Researcher: An arginine on one helix of the target, 5-carboxymethyl-2-hydroxymuconate isomerase from Roseobacteraceae, stands out in a site that also takes in a strand and nearby loops. The binder is a nanobody, and both chains are numbered sequentially.

Target: MPHVVIEYAEAHLGEPAITALMQAAYEVCATSGVMQPEDVKVRAIPLRHLLLQGGAESFVHITLSLLAGRTPEQKEGHAIALRTRLTADFPDIDALSIDIRDMDPAAYKNAFGSGERGDRVLV

Starting nanobody: QVQLQESGGGLVQAGGSLRLSCVASGRLADSSEHVWFRQAPGKERKFVAAIKRDRTYYAESVKGRFTISRDNAKNTVHLQMNSLKPEDTAVYYCHSWDSDTSLNYWGKGTQVTVSS

This is the structural model for those sequences.
Amino acid sequence: MPHVVIEYAEAHLGEPAITALMQAAYEVCATSGVMQPEDVKVRAIPLRHLLLQGGAESFVHITLSLLAGRTPEQKEGHAIALRTRLTADFPDIDALSIDIRDMDPAAYKNAFGSGERGDRVLV
Amino acid sequence: QVQLQESGGGLVQAGGSLRLSCVASGRLADSSEHVWFRQAPGKERKFVAAIKRDRTYYAESVKGRFTISRDNAKNTVHLQMNSLKPEDTAVYYCHSWDSDTSLNYWGKGTQVTVSS
């Protein structure tokens, strides 16, 4: 159940830009071969207050959380795929970073903890 | 402040080869990512190849024809372009992402023109 959380500097990416960024991140995830496209969840969090060093003003940080089981090579390759796609589409972002985190399968419940089962998928 | 400078572009016939170089003016973290992008006239900038440490990544359209490499002693990244096609005609941009600071650096680009 991949979760893609995009934190971004609100002052520097308007609604069309963040919508395109979310779509680009989804497309990279959906074509990656390391997660199921129908399971990918993308959301964006606008940040009003940032303190960045080195004169940087625009900022995007993506945290991708997915169930453990990928190799380090798979995660590195996917992080590079995300970073290079977003850099191509948004060359003016000063600070862009990706972090991929494993979720513990024993501790992760489905998104709702509602008792929904894998024999029925809502999308 | 790191500055990147590309060189090695030019005009070449289809089937030919070119070698691009990108020299960085300052230090980048050892785990920084170094990327070649290209942009054809009227098109979006697109990924070509990347290198991080000893791992390389390629766009499907160039895999098997292009090779990215790094010479740490000279602070230089290379793109060897073989079996060039007219579709490879573009401005090629060197890009580095510093893994310590998360900052992006761009070269000004070098023109590659492949004639049929």
């Amino acid at each position: 159940m991949p979760h893609v959380v995009i934190e971004y500097a609100e002052a520097h990416l308007g609604e069309p830009a963040i919508t395109a960024l979310m779509q680009a991140a989804y497309e990279v995830c959906a074509t990656s071969g390391v997660m199921q496209p129908e399971d990918v969840k993308v959301r964006a969090i606008p940040l009003r207050h940032l303190l960045l060093q080195g004169g940087a003003e625009s900022f995007v940080h993506i945290t991708l959380s997915l169930l453990a089981g990928r190799t380090p090579e798979q995660k590195e390759g996917h992080a590079i795929a995300l970073r290079t796609r977003l850099t191509a589409d948004f060359p003016d972002i000063d600070a862009l970073s990706i972090d991929i985190r494993d979720m513990d399968p024993a501790a992760y419940k489905n998104a709702f903890g509602s008792g929904e089962r894998g024999d029925r998928v809502l999308v | 402040q790191v500055q990147l400078q590309e060189s090695g572009g030019g005009l070449v016939q289809a089937g030919g080869s070119l070698r691009l170089s990108c020299v960085a003016s300052g230090r980048l973290a050892d785990s920084s990512e170094h990327v070649w992008f290209r942009q054809a006239p009227g098109k979006e900038r697109k990924f070509v190849a990347a290198i991080k440490r000893d791992r390389t990544y390629y766009a499907e359209s160039v895999k098997g024809r292009f090779t990215i490499s790094r010479d740490n002693a000279k602070n230089t990244v290379h793109l060897q372009m073989n079996s060039l096609k007219p579709e490879d005609t573009a401005v090629y941009y060197c890009h580095s992402w510093d893994s310590d600071t998360s900052l992006n650096y761009w070269g000004k680009g070098t023109q590659v023109t492949v004639s049929s």

How do they fit together?

Modeller: Every structure and binding outcome here is computed, not measured. That arginine, target R83, forms a salt bridge with binder E33 and lies against binder W97. The nanobody's CDR2 meets the target around E76 and I80, framework residues F37 and F47 cover target T84, and CDR3 runs along target residues I93 to S97. This design is the first incumbent, the best so far, on which each mutant is built and against which it is judged.

Researcher: What happens with R to Y at position 55 and Y to W at position 57, both in CDR2?

Modeller: The mutant comes out far behind in the prediction. In the incumbent, R55 forms salt bridges with target E73 and E76, while Y57 hydrogen-bonds to E76 and rests on G77 and I80. The mutant has no reliable pose. Losing the positive charge or the hydroxyl could be responsible, but the two changes cannot be separated.

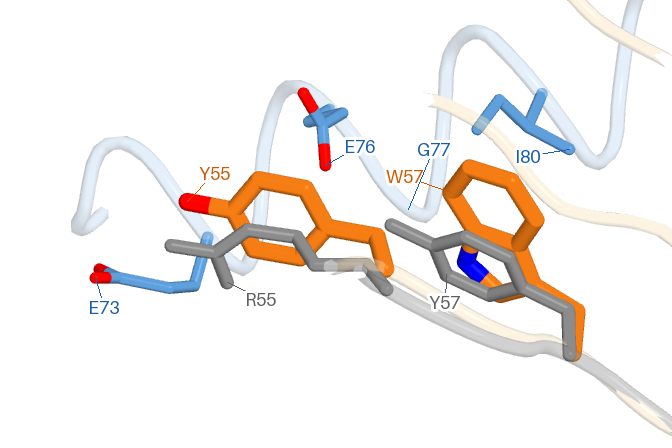
R to Y at position 55 and Y to W at position 57 near target E73, E76, G77 and I80, with old side chains gray, new ones orange and target residues blue. The close-ups each come from a single predicted structure, whose polar contacts are dashed; a bond that most other predictions lack is treated as absent in the text.

Researcher: And L to V at position 103, in CDR3?

Modeller: Predicted affinity falls sharply. Binder L103 sits against A95 on the target's strand, and with valine the nanobody finds no convincing placement. Valine is also hydrophobic, but it is shorter and branches next to the backbone, so it may fail to reach the same surface.

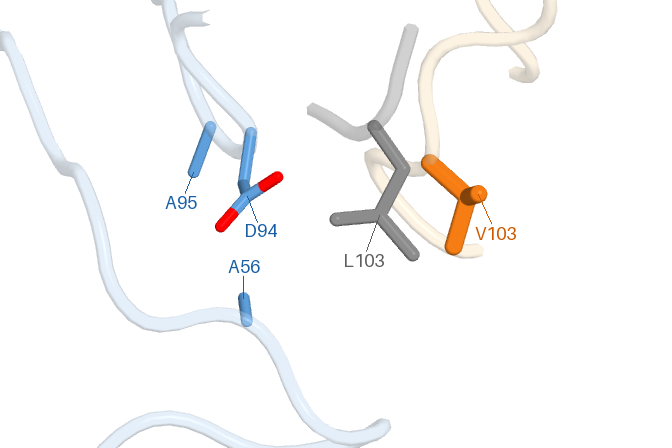
L to V at position 103, near target A56, D94 and A95.

Researcher: What about A to G at position 50, in CDR2, with L to T at position 103?

Modeller: The modelled interaction gets much weaker. Binder A50 only grazes target I80, L103 covers A95, and the mutant's contacts are too uncertain to describe. Threonine resembles valine in shape and may share its problem, though glycine could also loosen CDR2.

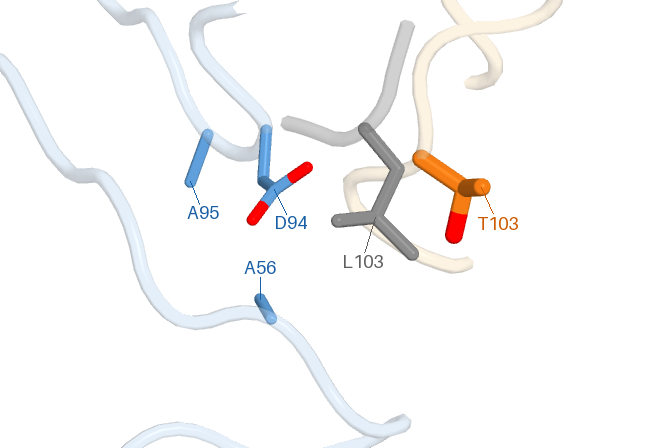
L to T at position 103, near target A56, D94 and A95.

Researcher: How does L to Q at position 103 fare?

Modeller: It is expected to reduce affinity greatly. No dependable pose remains to show what replaces the leucine's contact with target A95. Glutamine has the reach that valine lacks, but it ends in a polar amide, which suggests that hydrophobic character matters here as well as length.

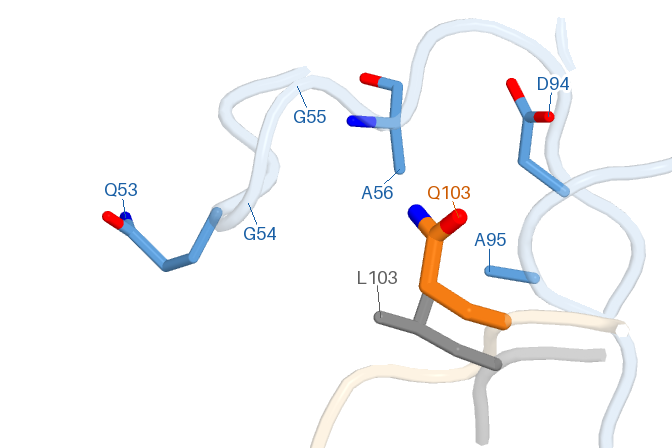
L to Q at position 103, near target Q53, A56, D94 and A95.

Researcher: Back in CDR2, what does Y to N at position 57 do?

Modeller: Predicted affinity falls a long way, and the binding pose becomes uncertain. The tyrosine lays its ring on target G77 and I80 while hydrogen-bonding to E76. Asparagine can donate a hydrogen bond too, but it is probably too small to do both jobs.

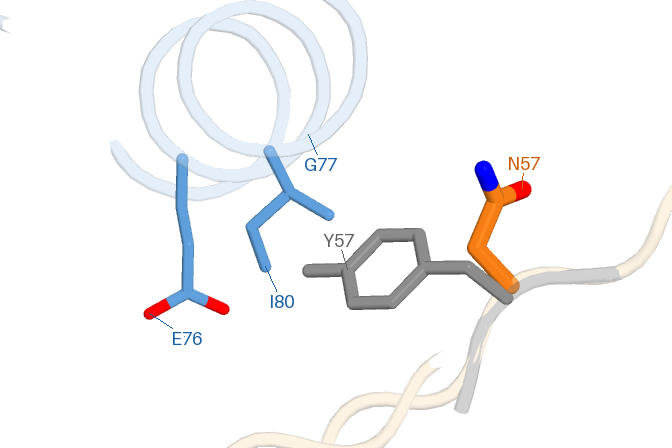
Y to N at position 57, near target E76, G77 and I80.

Researcher: And Y to H at position 57?

Modeller: This mutant also comes out far behind in the prediction, without a trustworthy pose. Histidine keeps a ring, but a smaller and more polar one. The inference is that covering target I80 while reaching E76 calls for tyrosine's particular dimensions.

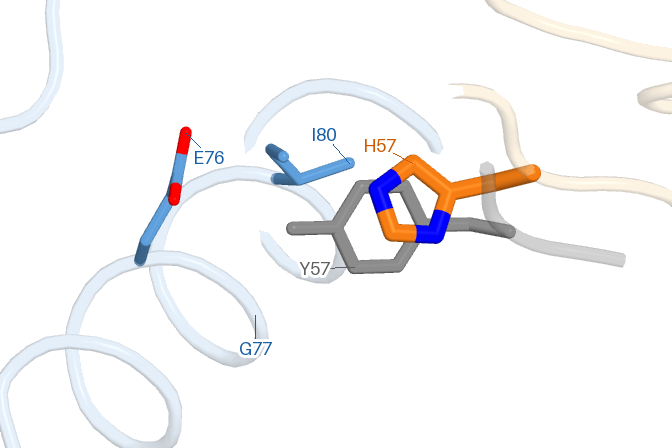
Y to H at position 57, near target E76, G77 and I80.

Researcher: What follows from R to K at position 55 with S to D at position 102, in CDR3?

Modeller: The modelled interaction gets far weaker. The incumbent pairs R55 with target E73 and E76, and the backbone of S102 with that of target L96, whereas the mutant has no settled placement. Lysine keeps the charge but lacks arginine's broad hydrogen-bonding tip, and aspartate brings a charge beside the backbone pairing. Either could be costly.

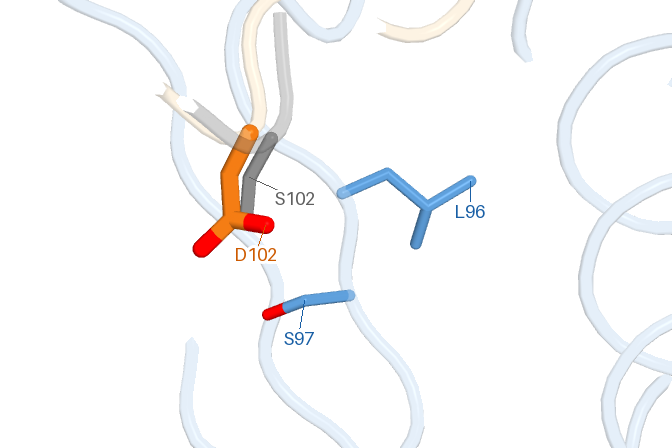
S to D at position 102, near target L96 and S97.

Researcher: How about R to W at position 55 and N to K at position 104, in CDR3?

Modeller: Together they are expected to reduce affinity substantially. Tryptophan cannot form the salt bridges of R55. Binder N104 hydrogen-bonds to the backbone of target I93 and pairs its own backbone with D94, and a long lysine may suit that spot poorly. The mutant's pose is too doubtful to say which matters more.

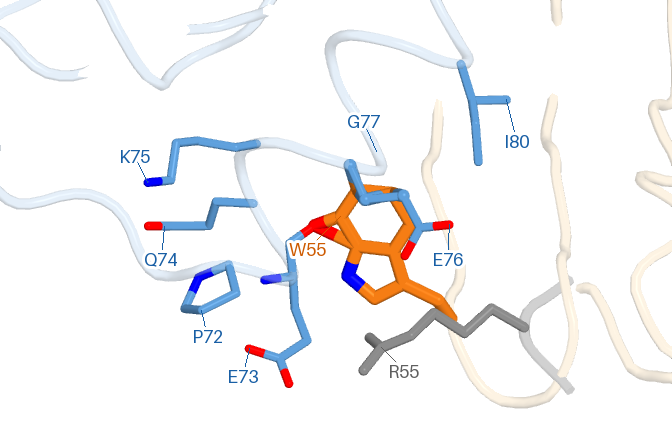
R to W at position 55, near target E73, E76, G77 and I80.

Researcher: What of V to Y at position 35, in CDR1, with L to Y at position 103?

Modeller: Predicted affinity rises, and this mutant becomes the incumbent. Binder V35 rests on target T84, whereas Y35 only brushes I80, R83 and T84. Y103 keeps the leucine's contact with target A95, extends to Q53 and A56 in a neighbouring loop, and hydrogen-bonds to the Q53 backbone. Elsewhere, binder K52 gains a salt bridge with target E76, and Y57 loses touch with G77. A large ring with a hydroxyl plausibly suits the space between strand and loop, but neither mutation can take the credit alone.

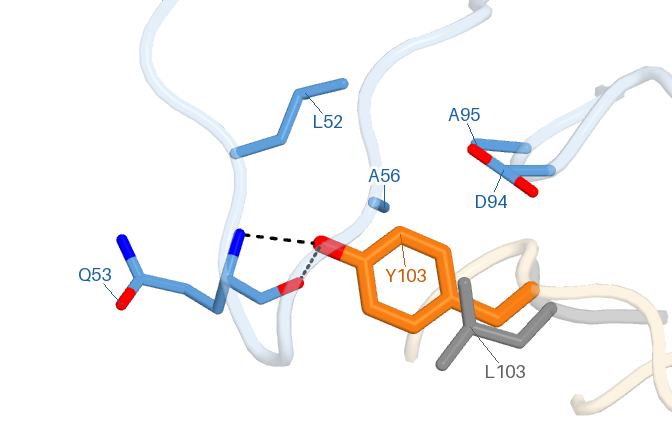
L to Y at position 103, near target L52, Q53, A56, D94 and A95.

Researcher: With both tyrosines in place, what does R to S at position 55 do?

Modeller: The prediction puts it far behind. Serine is short and neutral, so it cannot replace the salt bridges with target E73 and E76, and no clear pose emerges. Because this mutation comes alone, it shows that the arginine matters, probably by offering a long, positive side chain to an acidic patch.

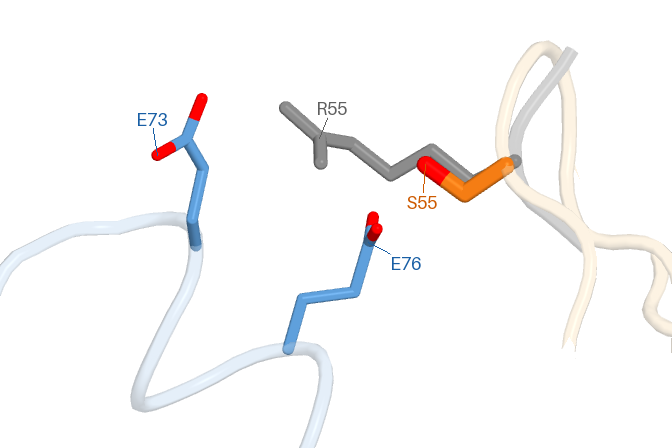
R to S at position 55, near target E73 and E76.

Researcher: And R to L at position 53, in the binder's CDR2?

Modeller: It is expected to enhance affinity, so it is carried forward. Neither side chain touches the target consistently, and binder R55 even loses its packing and salt bridge with target E73. The contacts do not explain the gain, though an effect on the shape or charge of CDR2 is possible.

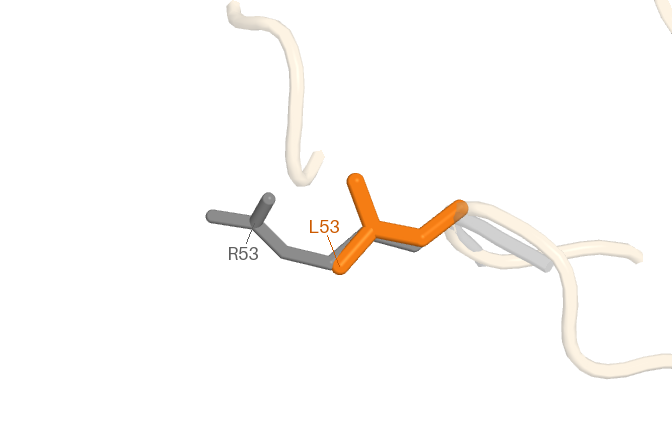
R to L at binder position 53, with no target residue close enough to be drawn.

Researcher: What does N to M at position 104 bring?

Modeller: Predicted affinity falls. Methionine keeps the backbone pairing with target D94 and settles against T87 and L96, but it loses the asparagine's hydrogen bond to the I93 backbone. The added hydrophobic contact apparently does not repay the loss of that polar one.

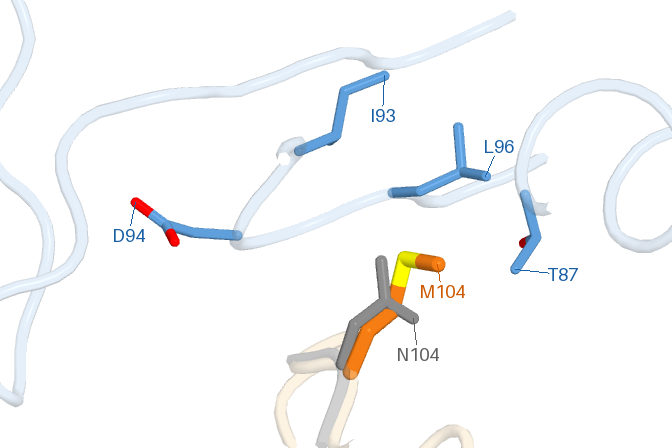
N to M at position 104, near target T87, I93, D94 and L96.

Researcher: What about W to Y at position 97 with Y to L at position 103, both in CDR3?

Modeller: The modelled interaction gets much weaker. Binder Y97 still lies against target R83 and also touches S97, but the tryptophan's hydrogen bond to the L96 backbone is gone. L103 keeps target A95 and gives up Q53 and A56, including the hydrogen bond. Both positions lose something, so this mutant alone cannot place the blame.

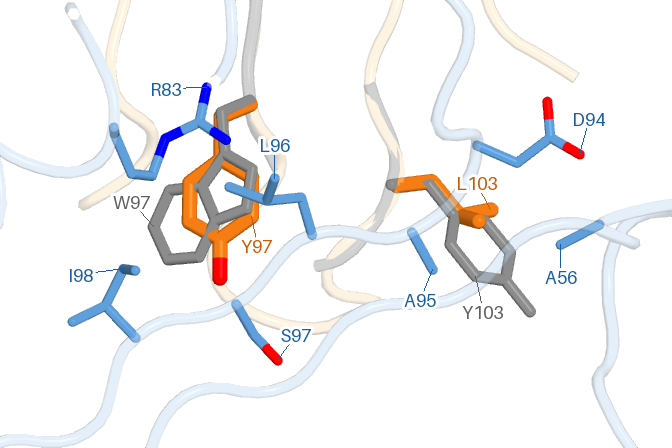
W to Y at position 97 and Y to L at position 103, near target A56, R83, A95, L96 and S97.

Researcher: And S to N at position 102 with Y to G at position 103?

Modeller: That pair is expected to reduce affinity heavily, and it leaves the docking uncertain. Glycine removes the whole side chain that spans target A95, A56 and Q53. Its flexibility, or the larger asparagine, might also unsettle the backbone pairing between binder position 102 and target L96.

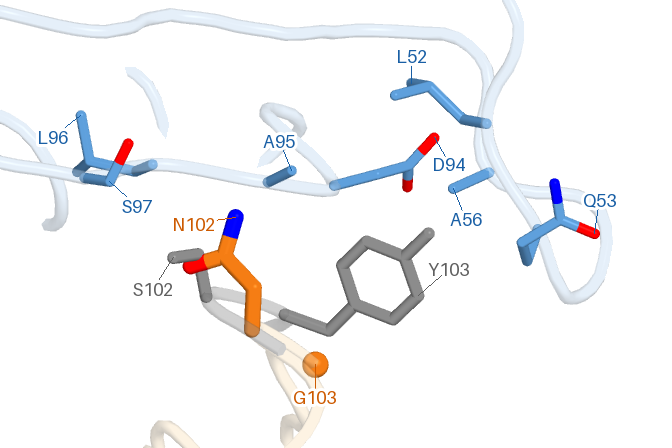
S to N at position 102 and Y to G at position 103, near target Q53, A56, A95 and L96.

Researcher: How does S to D at position 31, in CDR1, turn out?

Modeller: It comes out ahead in the prediction and becomes the incumbent. Neither serine nor aspartate makes a lasting contact with the target, and binder K52 loses its salt bridge with target E76. Nothing in these contacts accounts for the improvement.

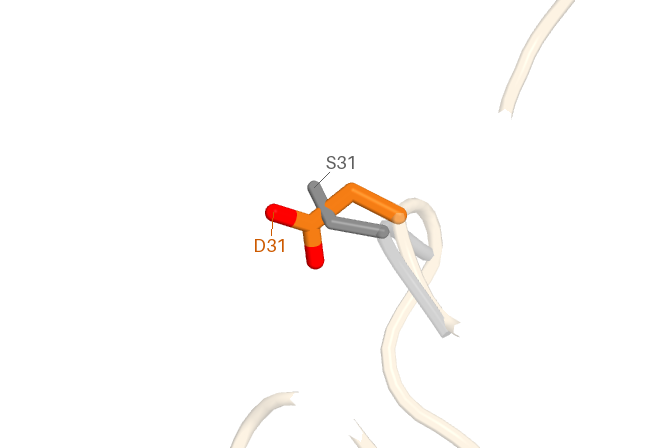
S to D at position 31, with no target residue near enough to be drawn.

Researcher: What happens with Y to M at position 35 and W to V at position 97?

Modeller: Predicted affinity falls steeply. In the incumbent, Y35 now rests on target T84, and W97 lies against R83 while hydrogen-bonding to the L96 backbone. The mutant cannot be placed with confidence. Valine offers neither a flat face for the arginine nor a side-chain donor, which is a plausible cause, although methionine may contribute.

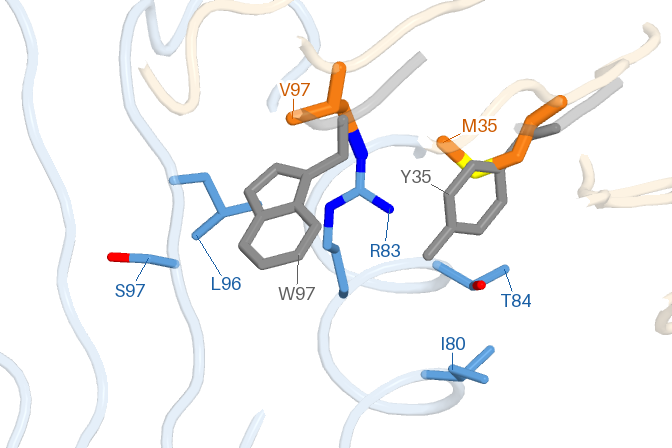
Y to M at position 35 and W to V at position 97, near target I80, R83, T84 and L96.

Researcher: And Y to L at position 103 by itself?

Modeller: Predicted affinity is essentially unchanged, and the incumbent keeps its tyrosine. Leucine holds on to target A95 but loses A56 and the hydrogen bond to Q53, while binder S102 loses contact with target S97. Those extra contacts therefore seem dispensable in this design. The result also points to position 97 as the likelier problem in the mutant combining Y97 and L103, although that one lacked D31.

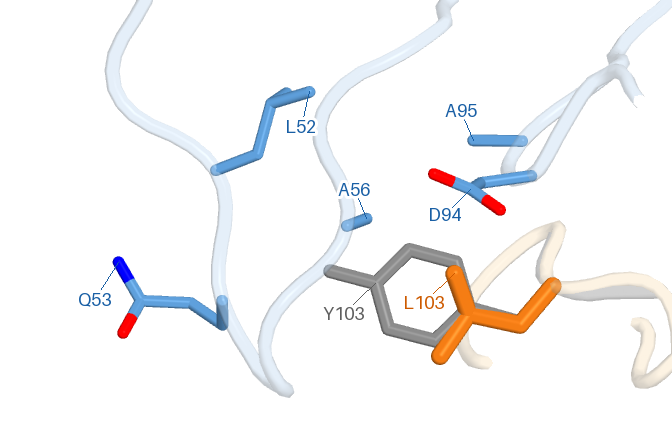
Y to L at position 103, near target L52, Q53, A56, D94 and A95.

Researcher: What about H to T at position 95 with W to Y at position 97, in the binder's CDR3?

Modeller: The modelled interaction gets far weaker, with no credible pose. Binder H95 rests on target T87, which the shorter threonine may not reach. Tyrosine again removes the indole that can donate a hydrogen bond to the target L96 backbone, but the two effects are not separated.

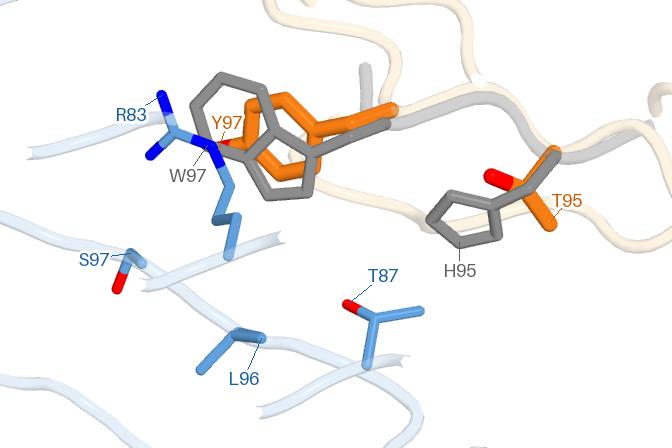
H to T at position 95 and W to Y at position 97, near target R83, T87, L96 and S97.

Researcher: Where does that leave the design?

Modeller: The best overall carries S to D at position 31, V to Y at position 35, R to L at position 53 and L to Y at position 103. It comes out far ahead of the start in the prediction, and its interface is modelled with confidence.

Final nanobody: QVQLQESGGGLVQAGGSLRLSCVASGRLADDSEHYWFRQAPGKERKFVAAIKLDRTYYAESVKGRFTISRDNAKNTVHLQMNSLKPEDTAVYYCHSWDSDTSYNYWGKGTQVTVSS

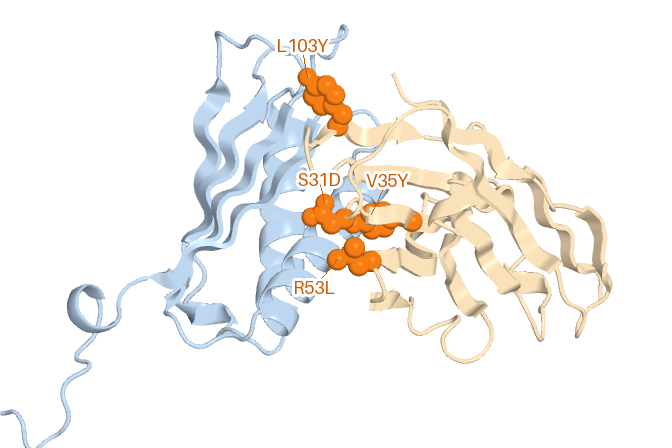
The whole final complex, with the target pale blue, the binder pale orange and the side chains that differ from the start as orange spheres.

Researcher: So what does this target want from a binder?

Modeller: Around target E76 and I80, the predictions favor arginine at binder position 55 and tyrosine at 57, combining a salt bridge, a hydrogen bond and ring packing. Target R83 is met by binder E33 and W97. Every mutant replacing that tryptophan falls far behind in the prediction, though each carries a second mutation. Binder Y35, F37, F47, H95 and W106 cover the stretch from target T84 to P91, but none is tested alone, and neither is E33.

Along the target's strand and adjoining loop, the predictions favor keeping the backbone pairing of binder S102 and N104, the asparagine's own hydrogen bond, and a large, mostly hydrophobic side chain at 103, either leucine or tyrosine. They also favor binder D31 and L53, for reasons the contacts do not reveal. They argue against a short, neutral residue at 55, asparagine or histidine at 57, small side chains or glutamine at 103, and trading the hydrogen bond at 104 for hydrophobic bulk.